Side-chain swaps in a nanobody against Protein tri1

Target, Protein tri1 from lamiids (possibly one domain of it): MAAAKSTPAAAAAAEPEAPPRATGIQKLQPISPALAKFLGSAEASRTDAVKKIWEYIKSNNLQNPANKKEIYCDNKLKAIFDGKDKVNFQGVAKLLVNHFRKTT

Starting nanobody (VHH): QVQLQESGGGLVQAGGSLRLSCAASGNISSIYAMGWYRQAPGKERELVASILTGGLAVYADSVKGRFTISRDNAKNTVYLQMNSLKPEDTAVYYCAAGSDSSDNYDPFDRDAYDYWGQGTQVTVSS

Computed backbone of the complex, before any changes:
Amino acid sequence: MAAAKSTPAAAAAAEPEAPPRATGIQKLQPISPALAKFLGSAEASRTDAVKKIWEYIKSNNLQNPANKKEIYCDNKLKAIFDGKDKVNFQGVAKLLVNHFRKTT
Amino acid sequence: QVQLQESGGGLVQAGGSLRLSCAASGNISSIYAMGWYRQAPGKERELVASILTGGLAVYADSVKGRFTISRDNAKNTVYLQMNSLKPEDTAVYYCAAGSDSSDNYDPFDRDAYDYWGQGTQVTVSS
Repeated sequence: MAAAKSTPAAAAAAEPEAPPRATGIQKLQPISPALAKFLGSAEASRTDAVKKIWEYIKSNNLQNPANKKEIYCDNKLKAIFDGKDKVNFQGVAKLLVNHFRKTT
Repeated sequence: QVQLQESGGGLVQAGGSLRLSCAASGNISSIYAMGWYRQAPGKERELVASILTGGLAVYADSVKGRFTISRDNAKNTVYLQMNSLKPEDTAVYYCAAGSDSSDNYDPFDRDAYDYWGQGTQVTVSS
């Protein structure tokens, strides 16, 4: 109903803001759109992504019980693992790294 | 079998730095992950950091931004650079390695690590 607007007051120039320390401490990085959809956020740390992917694999019982080196990819995992139907356990980290180095 | 040799522990003042090393020998071609756990008196052994074959590193929240794990593939050695040390970092630090014969490949799960060093004491005084 009512429109509200605020205009920042012009302020005397201060020194440029230092980068937030939380960025350095957290090491959050932009990630690919596919990984962002999987995690539900536009940024993630590598630690957090690995942790959440293994939680997902375990909670959905995606390891082959006859050969636990094999991980079956459901539709969500296929979206971040190049459409593959299954990956080897080493492939989790290898394929995940590709979603973090999308600068330049 | 895999053998792990740790070095670099010691006594340091709060705010100081130490660098731990862990050299792996034996059947090293089977190792997919190497890292560090620590155990303070009266506490459970907990993950500090681990580095996977592809070079991806993971860290405990309590050490993010202060510790860095790295690997020299030619020497089969991992390093833990520990900066801005706090008294709560005081613990025995264990090198750990996970092999492809494990049935657990989650780097955050202690049961994924089949081989353990003897431990090195790190003591941080206030």

The starting site lay mostly on helical parts of the target. The binder's CDR2 met target T47, V50, A93 and V97, while CDR1 touched F89. CDR3 spread across T47, V50, K51, W54, K58 and F89 and reached the loop lysines K68 and K69. Numbering is sequential along each chain and follows no antibody scheme.

All structures and binding effects here were computed, not measured. Each mutant was made from the incumbent, meaning the best design so far, and compared with it. Swaps always refer to binder residues.

1. L56→F/D100→W. In CDR2, L56 had rested against target V50, A93 and V97, and in CDR3, D100 had touched F89. Set against the incumbent, this mutant was predicted to be a much weaker binder. It had no reliable placement on the target, so there were no new contacts to read. An aromatic ring may have been too bulky where leucine fitted among small hydrophobic side chains, but the tryptophan could equally have been responsible.

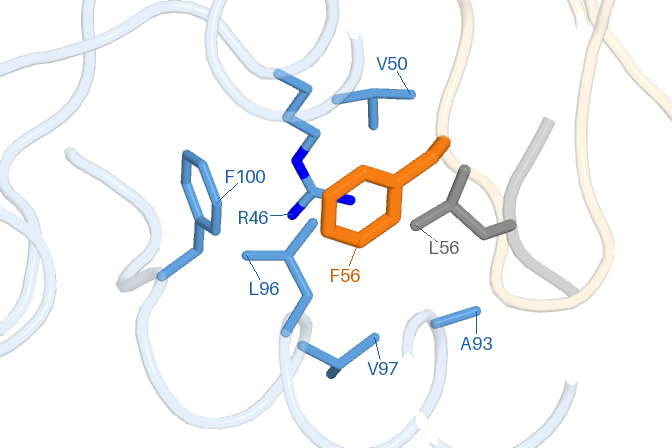
L56→F near target R46, V50, A93, L96 and V97, with the old side chain gray, the new one orange and target residues blue. Only one of the repeated predictions is pictured each time, with dashes for its possible hydrogen bonds; the text follows the consensus of the predictions, so the two can differ.

2. Y32→G/A57→I. Y32 in CDR1 had lain against target F89, while A57 in CDR2 had only grazed T47. With these swaps, the complex was expected to be far less stable, and its arrangement was uncertain. Glycine removed an aromatic partner for F89 and may have loosened CDR1. Isoleucine added branched bulk right beside the contact residues of CDR2.

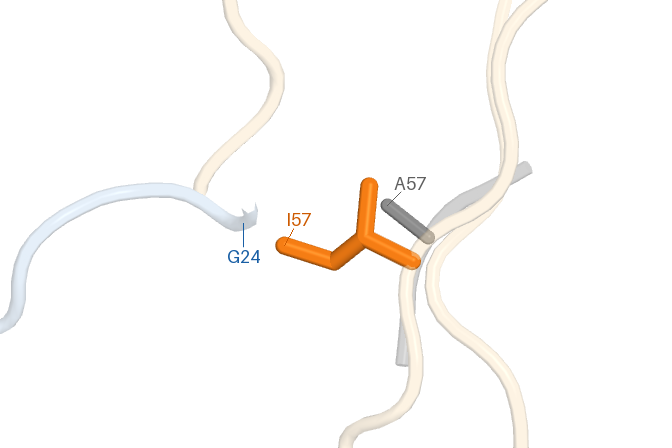
A57→I beside target G24.

3. Y32→D/T53→L. This exchanged the ring next to target F89 for a carboxylate and enlarged T53, a CDR2 residue with no consistent target contact. The predicted outcome was a large loss, again without a trustworthy structure of the complex. A charge is a poor substitute for a ring beside phenylalanine, although the leucine's share could not be separated out.

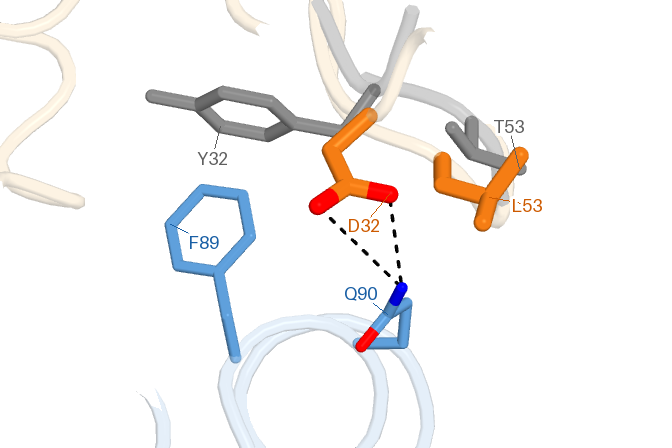
Y32→D/T53→L, with target F89 and Q90.

4. L52→R. The CDR2 leucine had only brushed target A93. The swap seemed to hurt predicted binding. Arginine brushed A93 just as lightly, and binder L56 picked up a contact with target R46. The contacts did not explain the decline, though a long cation with no acidic partner may be unwelcome on this lysine-rich face.

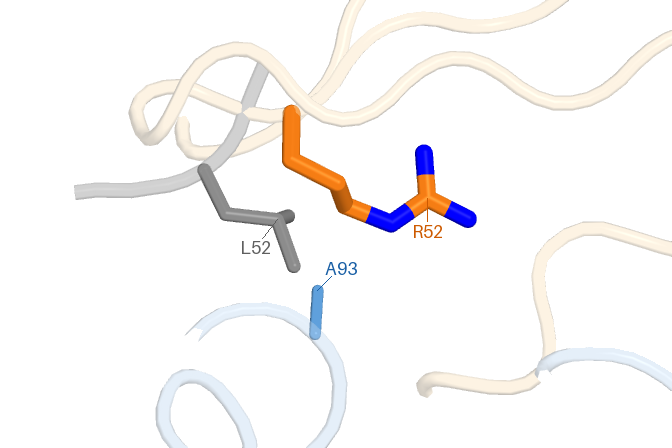
L52→R next to target A93.

5. L52→F/Y105→R. L52 had been marginal, but Y105 in CDR3 had nestled among target W54, K68, K69 and F89. This mutant was computed to bind far more weakly than the incumbent and could not be placed with confidence. A tyrosine ring suits both aromatic neighbors and the hydrocarbon stems of lysines, whereas arginine would bring positive charge up to those lysines. That was a plausible cause, but L52→F was never tried alone.

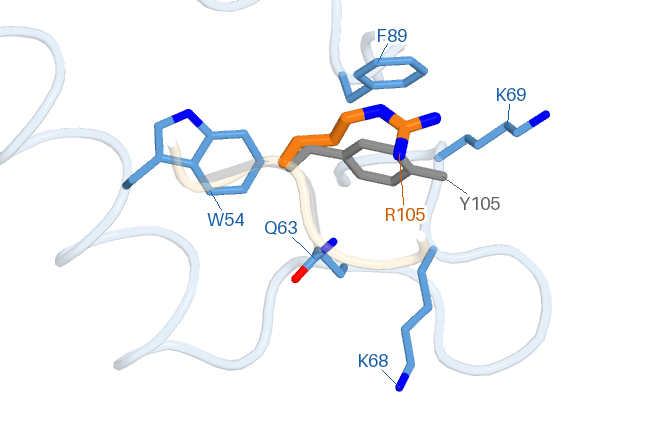
Y105→R among target W54, Q63, K68, K69 and F89.

6. D100→H/D106→N. D100 had touched target F89, and D106, also in CDR3, had leaned on W54 and formed a salt bridge with K58. The pair was predicted to leave the complex much less stable, and no dependable binding mode emerged. Asparagine keeps the shape of aspartate but cannot make that salt bridge. Together, the swaps took two negative charges away from a positive surface, which probably mattered.

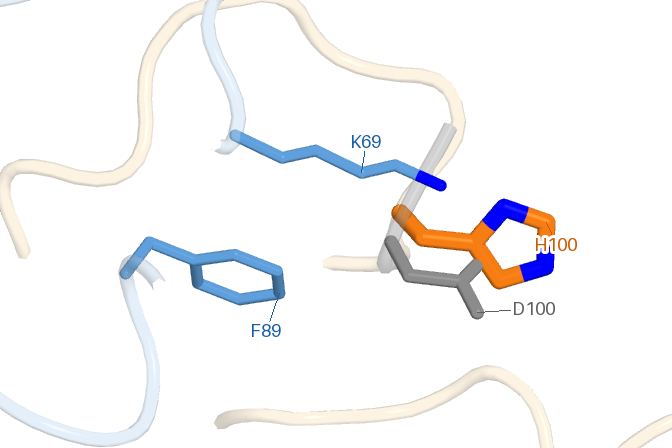
D100→H near target K69 and F89.

7. D103→S/F108→Y. Within CDR3, D103 had touched target K68, and F108 had sat against T47, V50 and K51. Relative to the incumbent, the computed result was a heavy loss, with the binder's position unresolved. The added hydroxyl may have been hard to accommodate where the phenyl ring lay, or the missing acid near K68 may have been the greater cost.

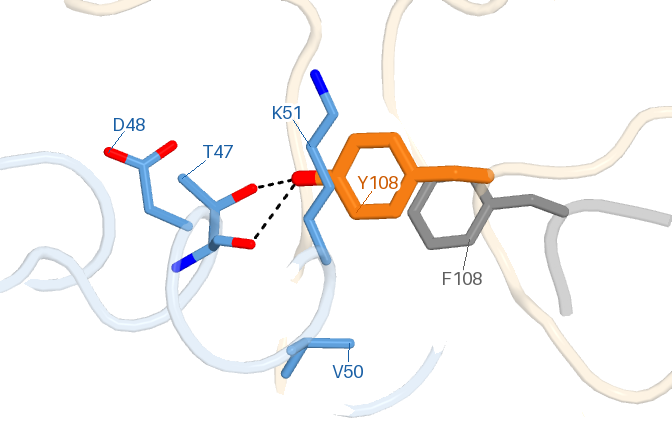
F108→Y with target T47, D48, V50 and K51.

8. Y32→N. Here the tyrosine against target F89 was replaced on its own. In the model, this appeared to harm binding. Asparagine still reached F89, but the binder shifted. Its D100 left F89 for a salt bridge with target K69, and its P107 lost target V50. The large ring probably helped seat the binder, which would also fit the glycine and aspartate mutants.

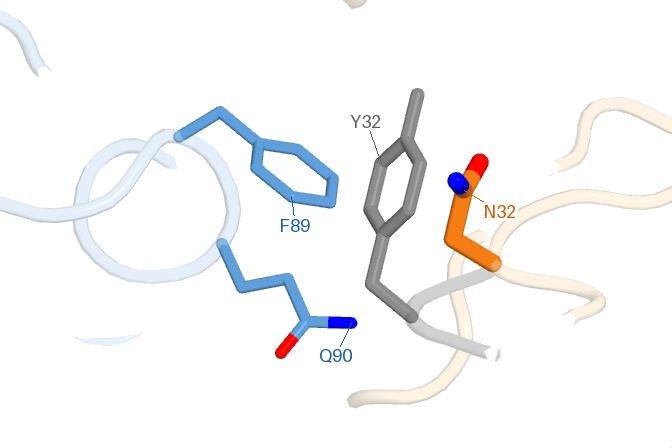
Y32→N beside target F89 and Q90.

9. G54→D/V58→I. Both positions were in CDR2, where G54 had made no lasting contact and V58 had covered target T47 and V50. This mutant came out as a weaker predicted binder than the incumbent. D54 touched target A93 and hydrogen-bonded to the backbone of K94, while I58 kept the valine's partners. The binder moved, with L56 gaining target R46 and P107 losing V50. The new hydrogen bond apparently did not repay the rearrangement or the cost of bringing a carboxylate against the helix.

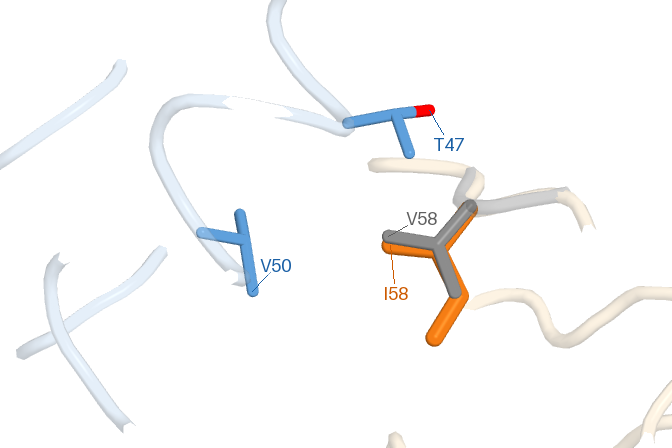
V58→I with target T47 and V50, the old binder laid onto the new pose.

10. Y105→F/D109→W. Y105 had sat among target W54, K68, K69 and F89, and D109 in CDR3 had formed a salt bridge with K58. The modelled complex was less stable with these swaps. F105 retained all the tyrosine's neighbors, while W109 gave up K58 and touched target A3 instead. The binder shifted, bringing L52 against target V50 and A93, and T53 against K94. The lost salt bridge was the likelier cause, although the missing hydroxyl may have contributed.

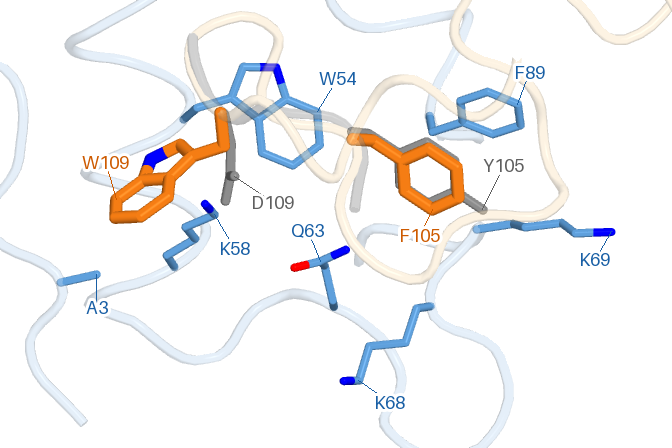
Y105→F/D109→W with target A3, W54, K58, K68, K69 and F89, the old binder laid onto the new pose.

11. L52→F/P107→R. L52 had lightly touched target A93, while P107 in CDR3 had fitted against V50 and W54. The predicted outcome was a steep loss against the incumbent, and the model found no convincing fit. Proline both stiffens a loop and offers a compact nonpolar ring to tryptophan, so arginine would sacrifice both while adding positive charge. L52→F remained a suspect too, having also been part of mutant 5.

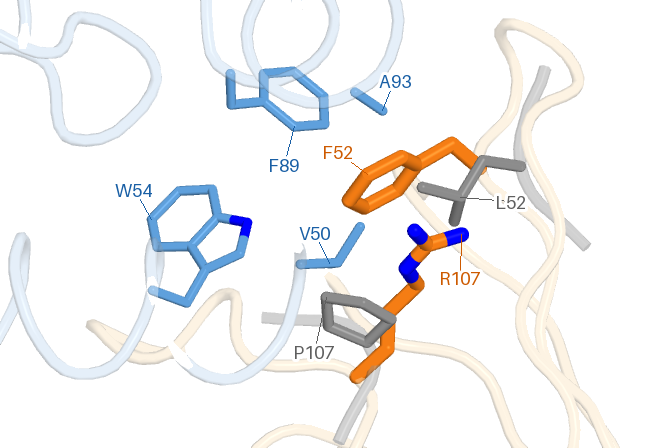
L52→F/P107→R with target V50, W54, F89 and A93.

12. G54→A/V58→I. As before, G54 had lacked a regular partner and V58 had lain against target T47 and V50. This pair seemed to help predicted binding, and the mutant became the incumbent. The binder settled differently, with A54 touching target K94 and I58 still on T47 and V50. Mutant 9 differed only at position 54, so alanine was favored over aspartate there, perhaps because a methyl can meet the lysine's stem without burying a charge. Whether alanine, isoleucine or both gave the gain over the start remained open.

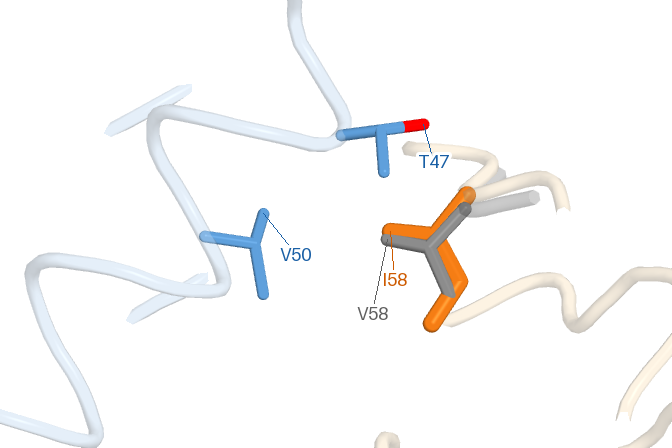
V58→I against target T47 and V50.

13. D109→E/D114→N. With A54 and I58 carried forward, both swaps fell in CDR3. D109 had paired with target K58, and D114 had had no steady contact. The mutant was predicted to bind more strongly than the incumbent and replaced it. E109 kept the salt bridge, and N114 stayed clear of the target. The longer acid might have reached K58 more comfortably, but the contacts were unchanged and neither swap could be credited alone.

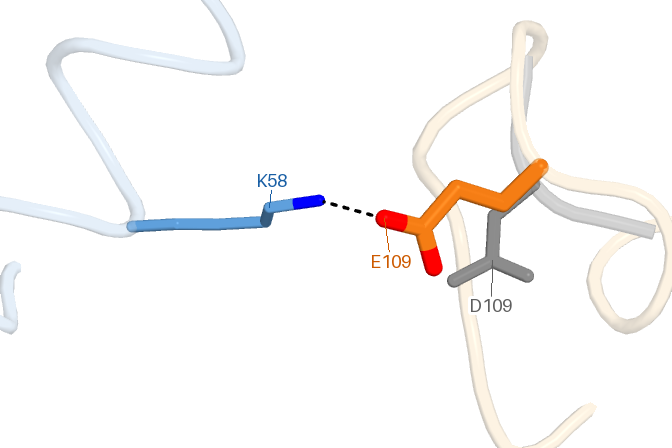
D109→E with target K58.

14. N104→S. This was added on top of A54, I58, E109 and N114, at a CDR3 position with no persistent target contact. The complex was expected to be more stable, so the mutant became the incumbent. Serine made no steady contact either. The changes came along the target's N-terminal stretch, where binder I51 gained A22 as binder T68 lost it, A57 met G24, and Y59 hydrogen-bonded to the G24 backbone. The effect was presumably indirect, perhaps through the shape of CDR3, and the contacts did not show how.

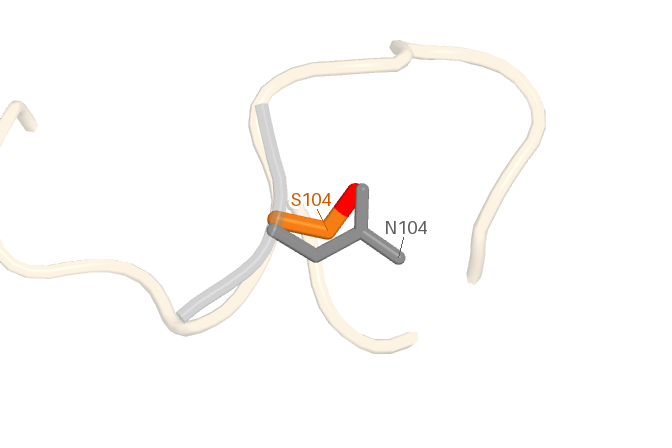
N104→S, with no target residue close enough to be drawn.

15. D100→E/P107→K. D100 had touched target F89, and P107 had rested on V50 and W54. Compared with the incumbent, the prediction was a large loss, leaving no credible docked structure. Glutamate preserved the charge, so suspicion fell more on trading proline for a flexible cation, as in mutant 11. Still, every mutant altered at position 100 had also fared badly, and neither position was tested singly.

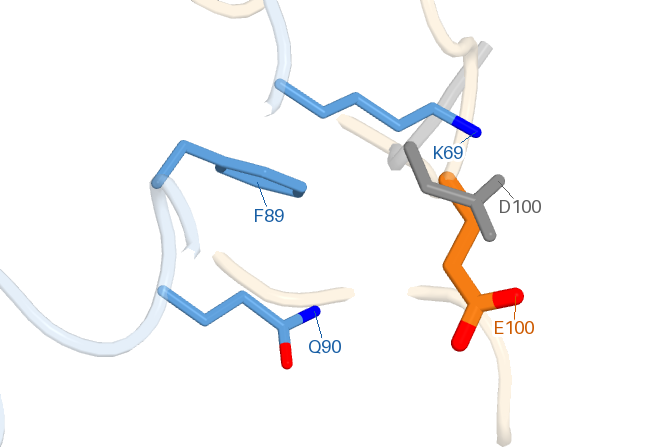
D100→E near target K69, F89 and Q90.

16. Y59→W/Y105→S. Y59 in CDR2 had touched target G24 and Q26, hydrogen-bonding to the G24 backbone and, through its own backbone, to T47. Y105 had lain among W54, K68, K69 and F89. These swaps appeared to hurt predicted binding badly. W59 kept the tyrosine's contacts, while S105 still touched W54 and F89 and bonded to the K68 backbone but no longer lay against the lysines. The binder shifted, gaining hydrogen bonds from D100 to target Q90 and from S102 to K69. Meanwhile, binder F67 lost its bond to Q26, D100 left F89 and P107 left V50. Most likely, the new polar contacts could not replace the ring at 105, though W59 was not cleared.

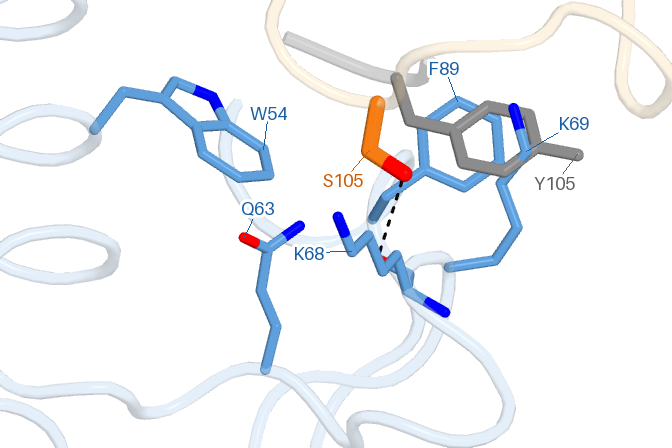
Y105→S with target W54, Q63, K68, K69 and F89, the old binder laid onto the new pose.

The best design overall was mutant 14, carrying G54→A/V58→I/N104→S/D109→E/D114→N. It was predicted to bind far better than the start, with a confidently modelled interface.

Its sequence: QVQLQESGGGLVQAGGSLRLSCAASGNISSIYAMGWYRQAPGKERELVASILTAGLAIYADSVKGRFTISRDNAKNTVYLQMNSLKPEDTAVYYCAAGSDSSDSYDPFERDAYNYWGQGTQVTVSS

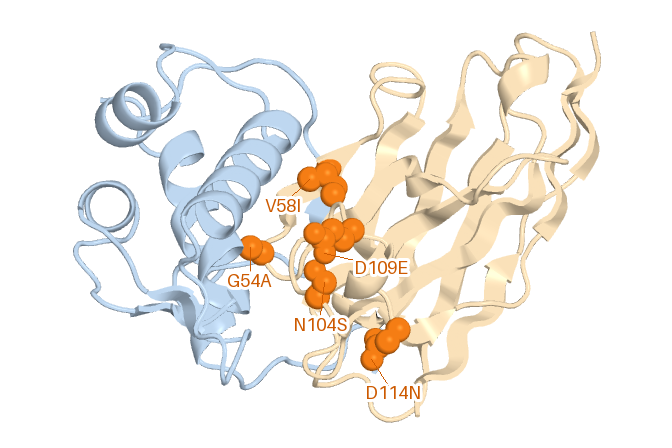
The whole final complex, with the target pale blue, the binder pale orange and side chains that differ from the start as orange spheres.

For this target, the predictions favored a nonpolar center with acids facing the lysines. That meant aromatic rings at binder 32, against target F89, and at 105, among W54, K68, K69 and F89. P107 and F108 covered the helix bearing T47, V50, K51 and W54. Both D106 and an acid at 109 paired with K58, while D100 and D103 lay by F89 and K68. In CDR2, the favored design had modest aliphatic side chains: L52 at target A93, A54 at K94 and V97, L56 among R46, V50, A93, L96 and V97, and I58 on T47 and V50. Binder Y59 and framework residues between G65 and N73 also held the target's P20 to Q26 stretch, largely through backbone hydrogen bonds, with a salt bridge from binder D72 to target R21.

The predictions argued against new positive charge at 52, 105 or 107, shrinking the rings at 32 or 105, removing the acids facing K58, adding bulk at 56, 100 or 108, and placing aspartate at 54. Only the warnings about 32, 52 and 54 rested on comparisons that isolated a position, and the rest were inferred from paired swaps. The swaps carried forward were all small, and they left the aromatic contacts and the salt bridges to K58 intact.